Binder design against an ArsR/SmtB family transcription factor

The target is a metalloregulator ArsR/SmtB family transcription factor from Nicoliella spurrieriana.

Target sequence: MLSNINRLKILYLLDGQALSVNQIAEAIQLEQSAVSHQLKILRDFQLVNVNQVGKNKEYQVDDPHIFDIINEAVEHSDHVMRGVEHGK

Starting minibinder: SNKEEIKKAIIEALDEAEEAAKENGIDKSEDVLAIPLAAALAFIRKMKKKGASREEIEEVFEIADEVIEEREAEQ

Modelled complex:
């Protein structure tokens, strides 16, 4: 099953940049129709957004409140591992 | 050896993310995958910041996919 791994690859590729369907398809070696389908799912999840740039649509990771909450939660274990004992 | 530690860390990250989402009222939709996907991305970003190689990132993609599919199957 390729759906979740391809979604993760798309999200990773779009982290910090905006790309068209064609650019994404080339980067992860999928057909444009498959990429377009995954982007629709990710957009419905509000994980990506789309903007019109000239004649093309460009996609990027959405920066909603959910990402702020999730990033803080994921950093929790790393913070604990570093030892919170910085004396004082 | 590394795979088991990575998988355990991913599971922990997803669990932490789901609890945080519930505490903030972001749950109980049919979008069961949005939070796991966001958490997996956050974990991958952390691995990248720590200098993970391209091969390690590819392994993380595969492990994260496996964990998310397992959680879906538990429904």
């Amino acid at each position: 099953m390729l759906s979740n791994i391809n979604r993760l690859k798309i999200l990773y590729l779009l982290d910090g940049q905006a790309l068209s369907v064609n650019q994404i398809a080339e980067a992860i070696q999928l057909e444009q129709s498959a990429v377009s389908h995954q982007l629709k799912i990710l957009r419905d999840f509000q994980l990506v957004n789309v903007n019109q740039v000239g004649k093309n649509k460009e996609y990027q990771v959405d920066d909603p409140h959910i990402f702020d909450i999730i990033n803080e939660a994921v950093e929790h274990s790393d913070h604990v591992m570093r030892g919170v004992e910085h004396g004082k | 050896s590394n795979k088991e530690e990575i998988k355990k860390a991913i599971i922990e990250a997803l669990d932490e993310a789901e609890e945080a989402a519930k505490e903030n009222g972001i749950d109980k939709s049919e979008d069961v995958l949005a939070i796991p996907l966001a958490a997996a991305l956050a974990f991958i970003r952390k691995m990248k910041k720590k200098g993970a190689s391209r091969e390690e990132i590819e392994e993380v993609f595969e492990i994260a996919d496996e964990v998310i599919e397992e959680r879906e199957a538990e429904q």

All structures and binding effects here come from computation rather than measurement.

The first mutant carries the binder replacements Ile26→Met and Ala39→Glu. Loop residue Ile26 rests on target Ile66, while Ala39, in helix 2, grazes target Ile70 and Val74. The pair is predicted to weaken binding greatly, and the starting design remains the parent sequence. No reliable pose emerges. A carboxylate beside hydrophobic residues could be costly, but its effect cannot be separated from methionine's.

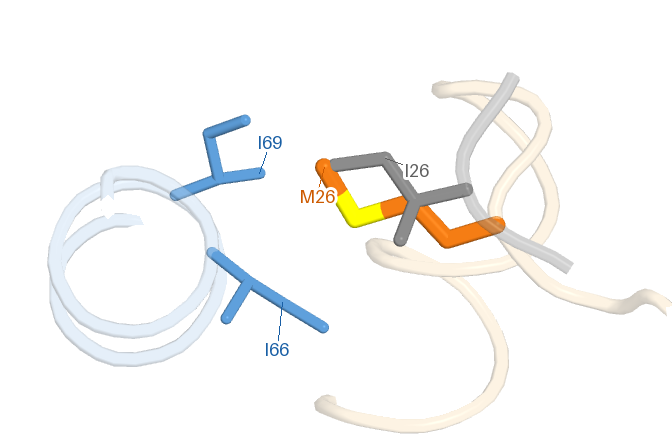
Ile26→Met near target Ile66 and Ile69, with the old side chain gray, the new one orange and target residues blue. Dashes in these pictures mark polar contacts in a single prediction; the text counts only contacts that most of the models share.

Asp65→Met alters a helix 3 residue that touches target Asn4 and Ile5 and hydrogen bonds to the Ile5 backbone. Predicted binding is essentially unchanged, and aspartate stays. Methionine lies against target Ile5 and Lys9, perhaps making up in packing for the lost hydrogen bond.

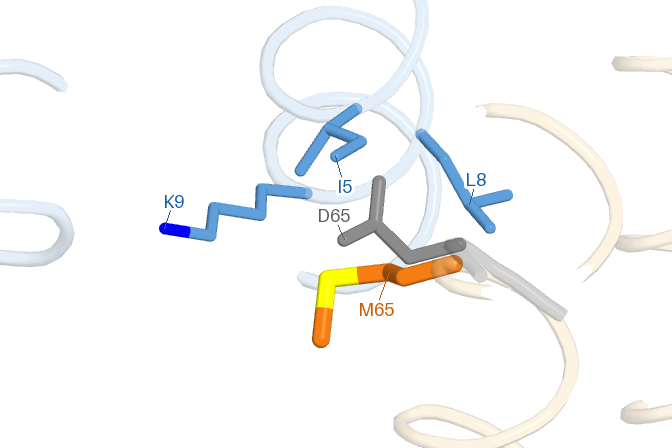
Asp65→Met near target Ile5, Leu8 and Lys9, with the old binder laid onto the new pose.

Leu41→Phe changes a helix 2 residue seated against target Leu11 and Phe67. This mutant is a better predicted binder and becomes the parent sequence. The ring keeps both partners and reaches target Asp15 and Val61, while binder Lys48 gains a salt bridge to Asp15. Phenylalanine probably fills space that leucine leaves open.

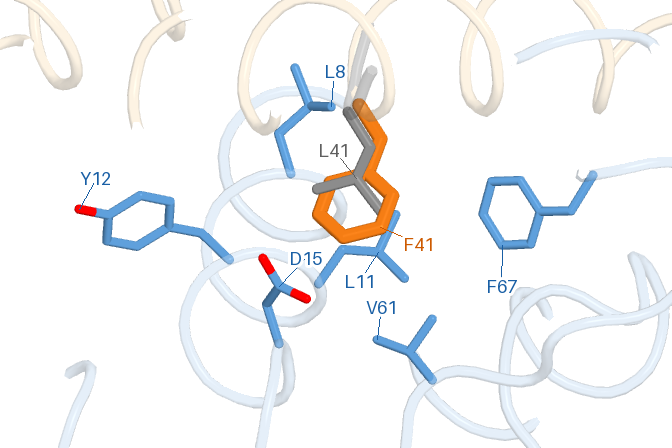
Leu41→Phe among target Leu11, Asp15, Val61 and Phe67.

Ala34→Gln comes with Asp65→Pro. Ala34, in helix 2, touches target Phe45, and Asp65 touches target Asn4 and Ile5. The computed binding hardly moves, so neither is kept. Glutamine still meets Phe45, and proline adds target Leu8 to the existing contacts. Proline's tolerance here is surprising, since it usually disturbs a helix.

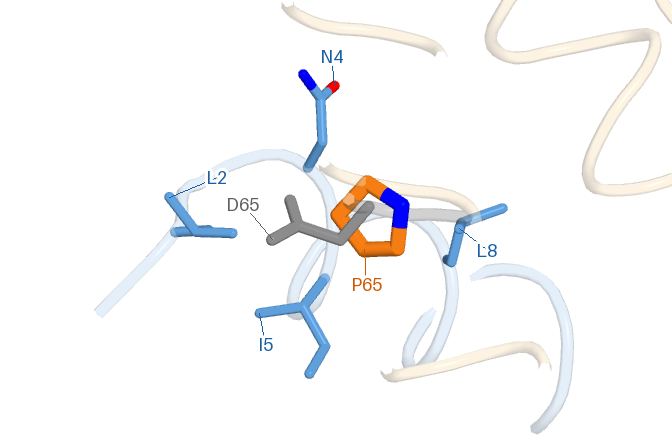
Asp65→Pro beside target Asn4, Ile5 and Leu8.

Next are Ala39→Val, at the fringe of target Ile70 and Val74, and Asp65→Tyr, against target Asn4 and Ile5. The result is a much poorer predicted binder and is dropped. Valine packs on Ile70, and tyrosine trades Ile5 for target Leu2. Target Val74 now meets binder Phe43 instead of Ala42, suggesting that helix 2 has shifted, though either replacement could be responsible.

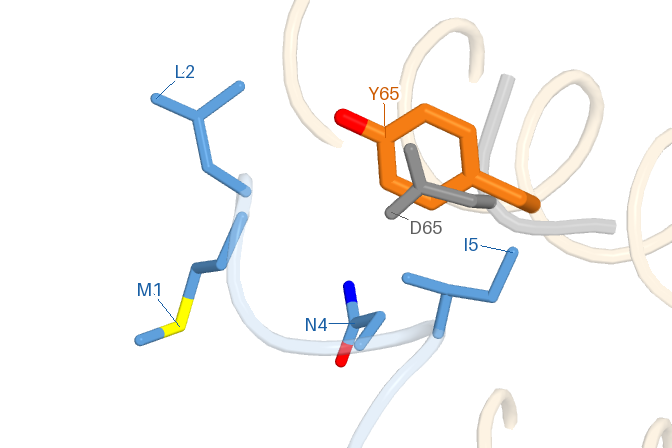
Asp65→Tyr near target Leu2, Asn4 and Ile5.

Ala39→Glu is now paired with Glu72→Ser in helix 3. The alanine skims target Ile70 and Val74, and Glu72 only brushes target Asn4. Together they are predicted to weaken binding severely, and both are discarded. Again the pose is uncertain. Every mutant that enlarges Ala39 has fared badly, which suggests little room there, although none changes it alone.

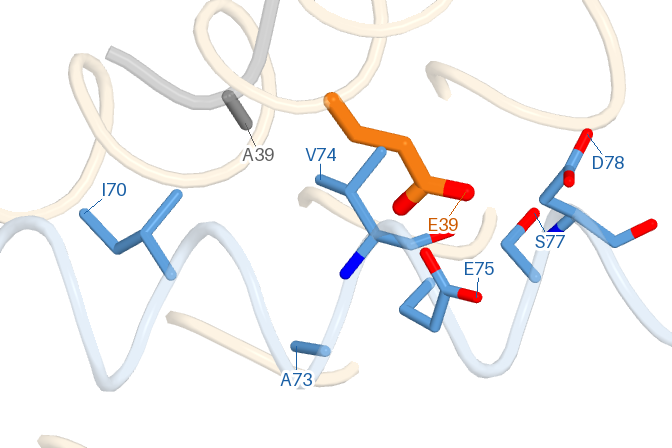
Ala39→Glu near target Ile70 and Val74, with the mutant laid onto the earlier design's pose.

Asn24→Leu replaces a helix 1 residue lying on target Ile69. It is predicted to weaken binding, so asparagine stays. Leucine keeps that contact, but binder Ala13 loses target Val74. Helix 1 may settle differently; the contacts do not otherwise explain why a hydrophobic pairing does worse.

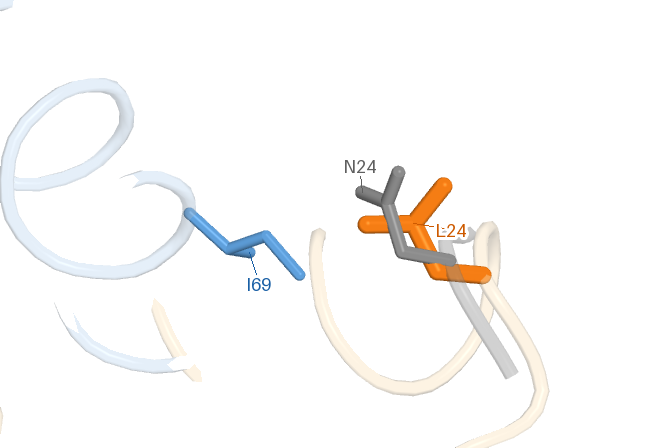
Asn24→Leu beside target Ile69.

Ala38→Val is combined with Asp65→Glu. Ala38, in helix 2, faces target Phe67 and Ile70, and Asp65 sits on target Asn4 and Ile5. Predicted binding stays about level, and the parent sequence stands. Valine additionally reaches target Leu47, while glutamate hydrogen bonds to the target backbone at Leu2, Asn4 and Ile5. Bonds this near the chain's end may be too exposed to water to add much.

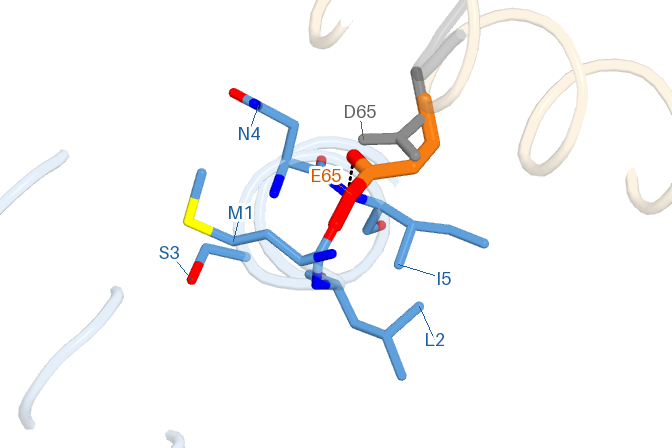
Asp65→Glu beside target Leu2, Asn4 and Ile5.

Ala38→Gln and Lys49→Arg both fall in helix 2, where the alanine touches target Phe67 and Ile70 and the lysine has no lasting partner. The pair is predicted to strengthen binding and is carried forward. Glutamine keeps alanine's contacts, adds target Leu47 and hydrogen bonds to target Asn71. Arginine forms a salt bridge with target Glu75, and binder Ile26 moves from target Ile66 to Ile70. Both new side chains find complementary polar partners, so either could account for the gain.

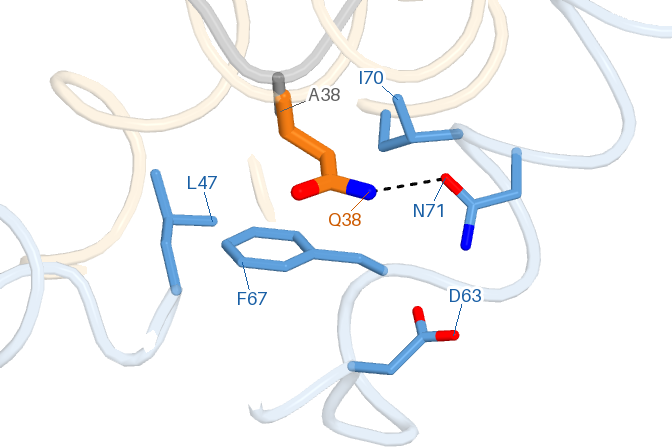
Ala38→Gln among target Leu47, Phe67, Ile70 and Asn71.

Ile26→Leu is made alongside Leu33→Glu. Ile26 now rests on target Ile70, and Leu33, in helix 2, on target Phe45. A better predicted binder results, and it takes over as the parent sequence. Leu26 spans target Phe67 and Ile70, binder Asp31 also meets Phe67, and Glu33 still lies on Phe45. Leucine's branching may fit the loop more snugly, while glutamate could pack with its methylenes and leave its charge in water. Their separate contributions are unknown.

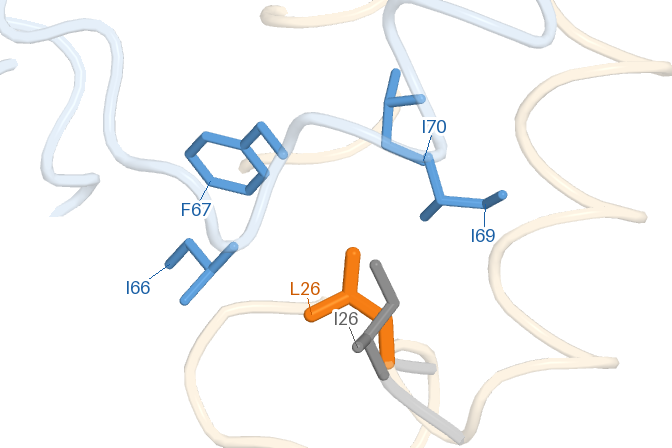
Ile26→Leu near target Phe67 and Ile70.

Asp65→Ala trims a side chain that, in this parent sequence, touches target Asn4 and Ile5 and hydrogen bonds to the Asn4 backbone. There is no appreciable change in predicted binding, and it is not adopted. Alanine keeps the packing without the hydrogen bond, implying that the bond contributes little.

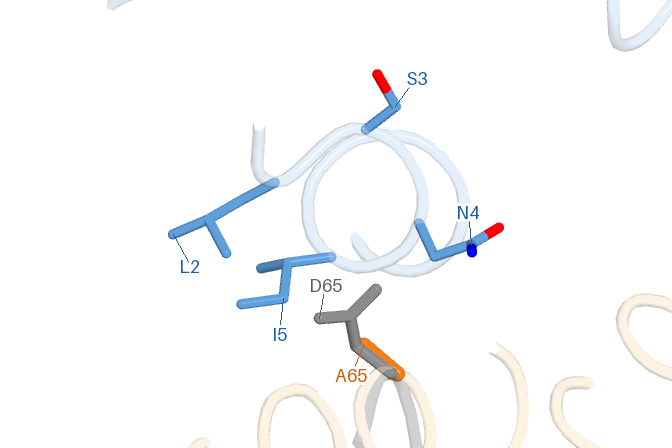
Asp65→Ala beside target Asn4 and Ile5.

Ala9→Ser changes a helix 1 residue with no consistent target contact, and the accompanying Ala40→Gly changes a helix 2 residue that packs against target Leu8. This mutant is a far poorer predicted binder and is set aside. Serine finds no stable partner, and glycine scarcely reaches Leu8. Losing that methyl group is a plausible cause, but both replacements also favor helix less than alanine does.

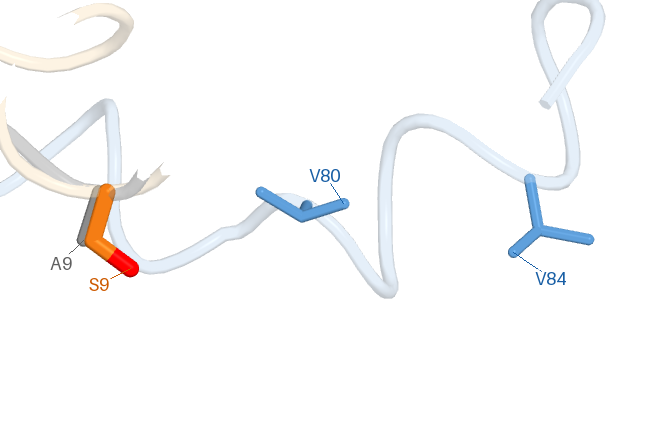
Ala9→Ser with target Val80 and Val84.

Ile44→Leu and Ala64→Gln come together. Ile44, in helix 2, lies on target Leu8 and Tyr12, while Ala64, in helix 3, just grazes Leu8. They are predicted to weaken binding and are not retained. Leucine keeps both contacts and glutamine packs on Leu8, but binder Asp65 loses target Asn4. Crowding around Leu8 may displace helix 3, though neither replacement is tested alone.

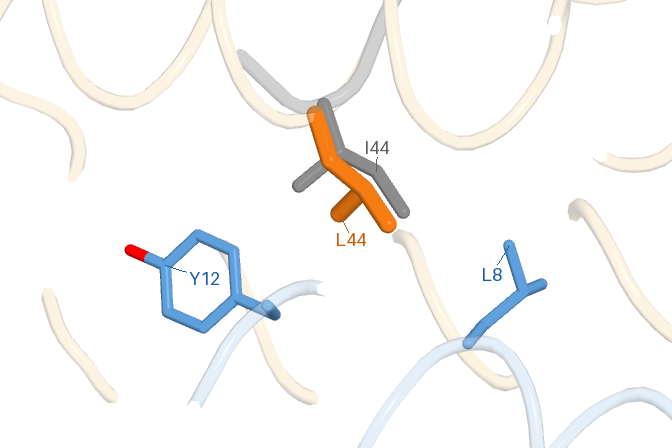
Ile44→Leu against target Leu8 and Tyr12.

Gln38→Phe replaces the residue that packs on target Leu47, Phe67 and Ile70 and hydrogen bonds to target Asn71. It gives a poorer predicted binder, so glutamine remains. The ring extends to target Phe45 and Ile66 but forfeits the hydrogen bond. Binder Leu26 slides from Phe67 and Ile70 to target Ile66 and Ile69, and binder Asp31 loses a hydrogen bond to target Gln46. The added bulk appears to disturb the loop.

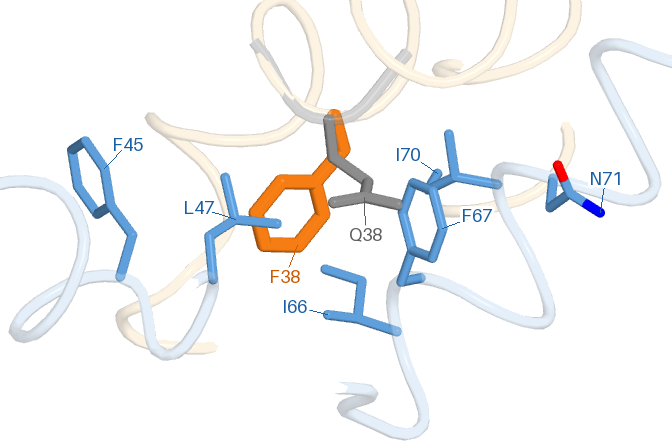
Gln38→Phe among target Phe45, Leu47, Ile66, Phe67, Ile70 and Asn71.

Ala34→Lys is paired with Glu69→Asp. Ala34 now touches target Phe45 and Phe67, and Glu69, in helix 3, hovers near target Leu2 and Asn4. The combination is predicted to weaken binding sharply and is dropped. Lysine hydrogen bonds to the Phe45 backbone, and aspartate to Asn4 and the target's Met1 backbone. However, binder Leu26 and Asp31 both leave Phe67, and the bond from Asp31 to target Gln46 breaks, perhaps because lysine crowds the loop.

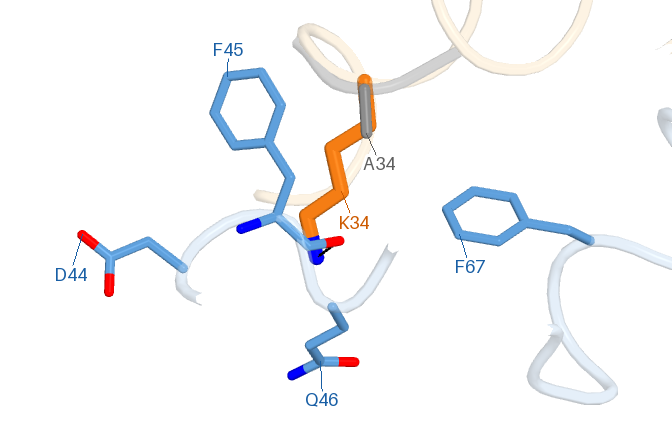
Ala34→Lys near target Phe45, Gln46 and Phe67.

Glu69→Asp alone shortens the side chain that skims target Leu2 and Asn4. Predicted binding is much the same, and glutamate stays. Aspartate makes equally little contact, so the preceding loss probably comes from Lys34 or from the combination.

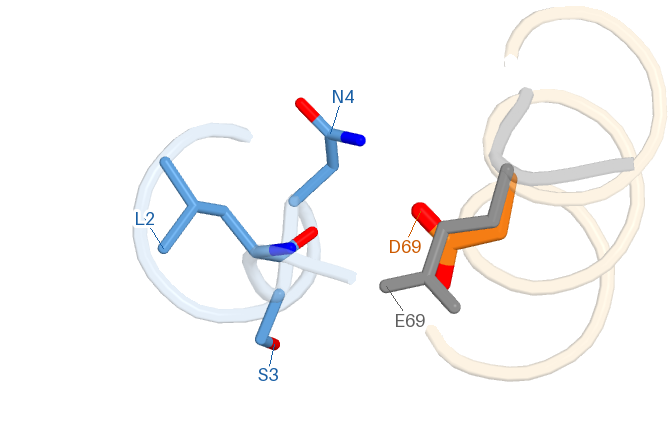
Glu69→Asp near target Leu2 and Asn4.

Ala34→Lys, facing target Phe45 and Phe67, is joined by Asp65→Ala, which removes the carboxylate beside target Asn4 and Ile5. The mutant is a poorer predicted binder, leaving the parent sequence in place. Both new residues keep the old packing partners, but binder Leu26 again loses Phe67 and binder Asp31 its bond to target Gln46. Since Asp65→Ala alone is neutral, lysine is the likely cause. Glutamine was tolerated here on an earlier parent sequence, so charge or the altered loop may matter as well as size.

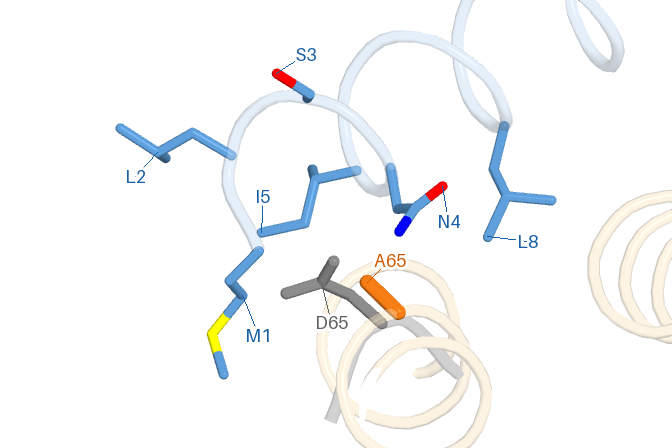
Asp65→Ala near target Leu2, Asn4, Ile5 and Leu8.

Asp65→Ser changes the residue that packs on target Asn4 and Ile5 and bonds to the Asn4 backbone. It is predicted to leave binding about where it was and is not kept. Serine preserves the packing and bonds to the Ile5 backbone instead, consistent with a permissive site.

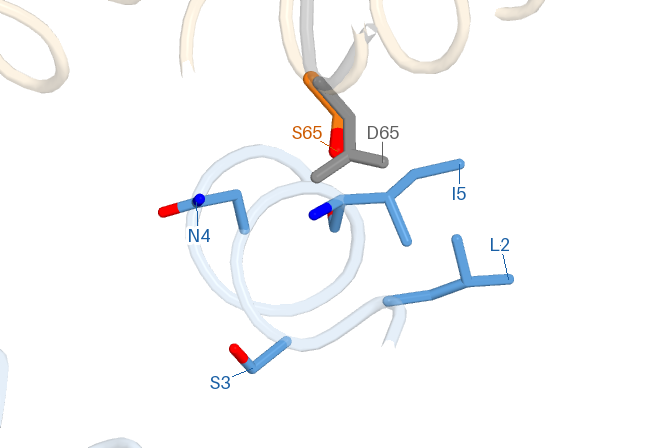
Asp65→Ser beside target Asn4 and Ile5.

The best design carries Ile26→Leu, Leu33→Glu, Ala38→Gln, Leu41→Phe and Lys49→Arg. It is a far better predicted binder than the starting design, with a confidently modelled interface.

Final sequence: SNKEEIKKAIIEALDEAEEAAKENGLDKSEDVEAIPLQAAFAFIRKMKRKGASREEIEEVFEIADEVIEEREAEQ

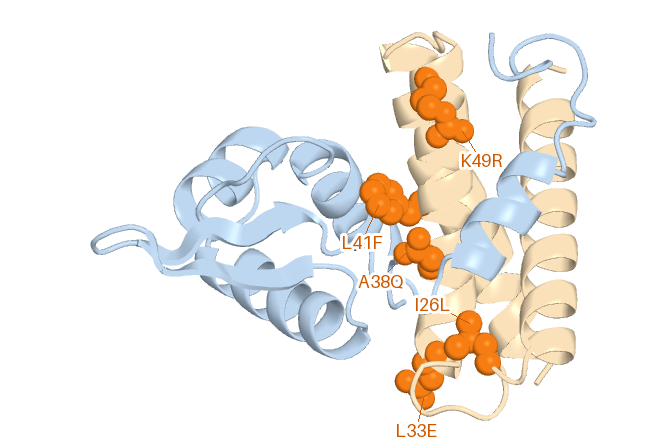
The final complex, with the target pale blue, the binder pale orange and side chains that differ from the start as orange spheres.

The predictions favor a binder whose helix 2 covers the target's hydrophobic surface. The clearest preference is for phenylalanine over leucine at binder position 41, against target Leu11, Asp15 and Val61. Binder Leu37, Ile44 and Phe61 supply nonpolar packing around target Leu8, with the latter two also on Tyr12. Position 38 favors glutamine over phenylalanine, apparently because it can pack on target Leu47, Phe67 and Ile70 while bonding to Asn71. Beside it, the favored arrangement has binder Leu26 on Phe67 and Ile70, Asp31 bonded to target Gln46, and Glu33 on target Phe45.

The target's acidic residues are matched by basic ones in the model: binder Arg45 and Lys48 meet Asp15, Arg49 meets Glu75, and Lys50 meets Asp78. Binder position 65 accepts varied side chains, and extra hydrogen bonds there bring no predicted gain. The predictions argue against leucine at binder position 24, lysine at 34 and phenylalanine at 38. Less certainly, because those replacements only come in pairs, they favor keeping alanine at 9, 39, 40 and 64 and isoleucine at 44.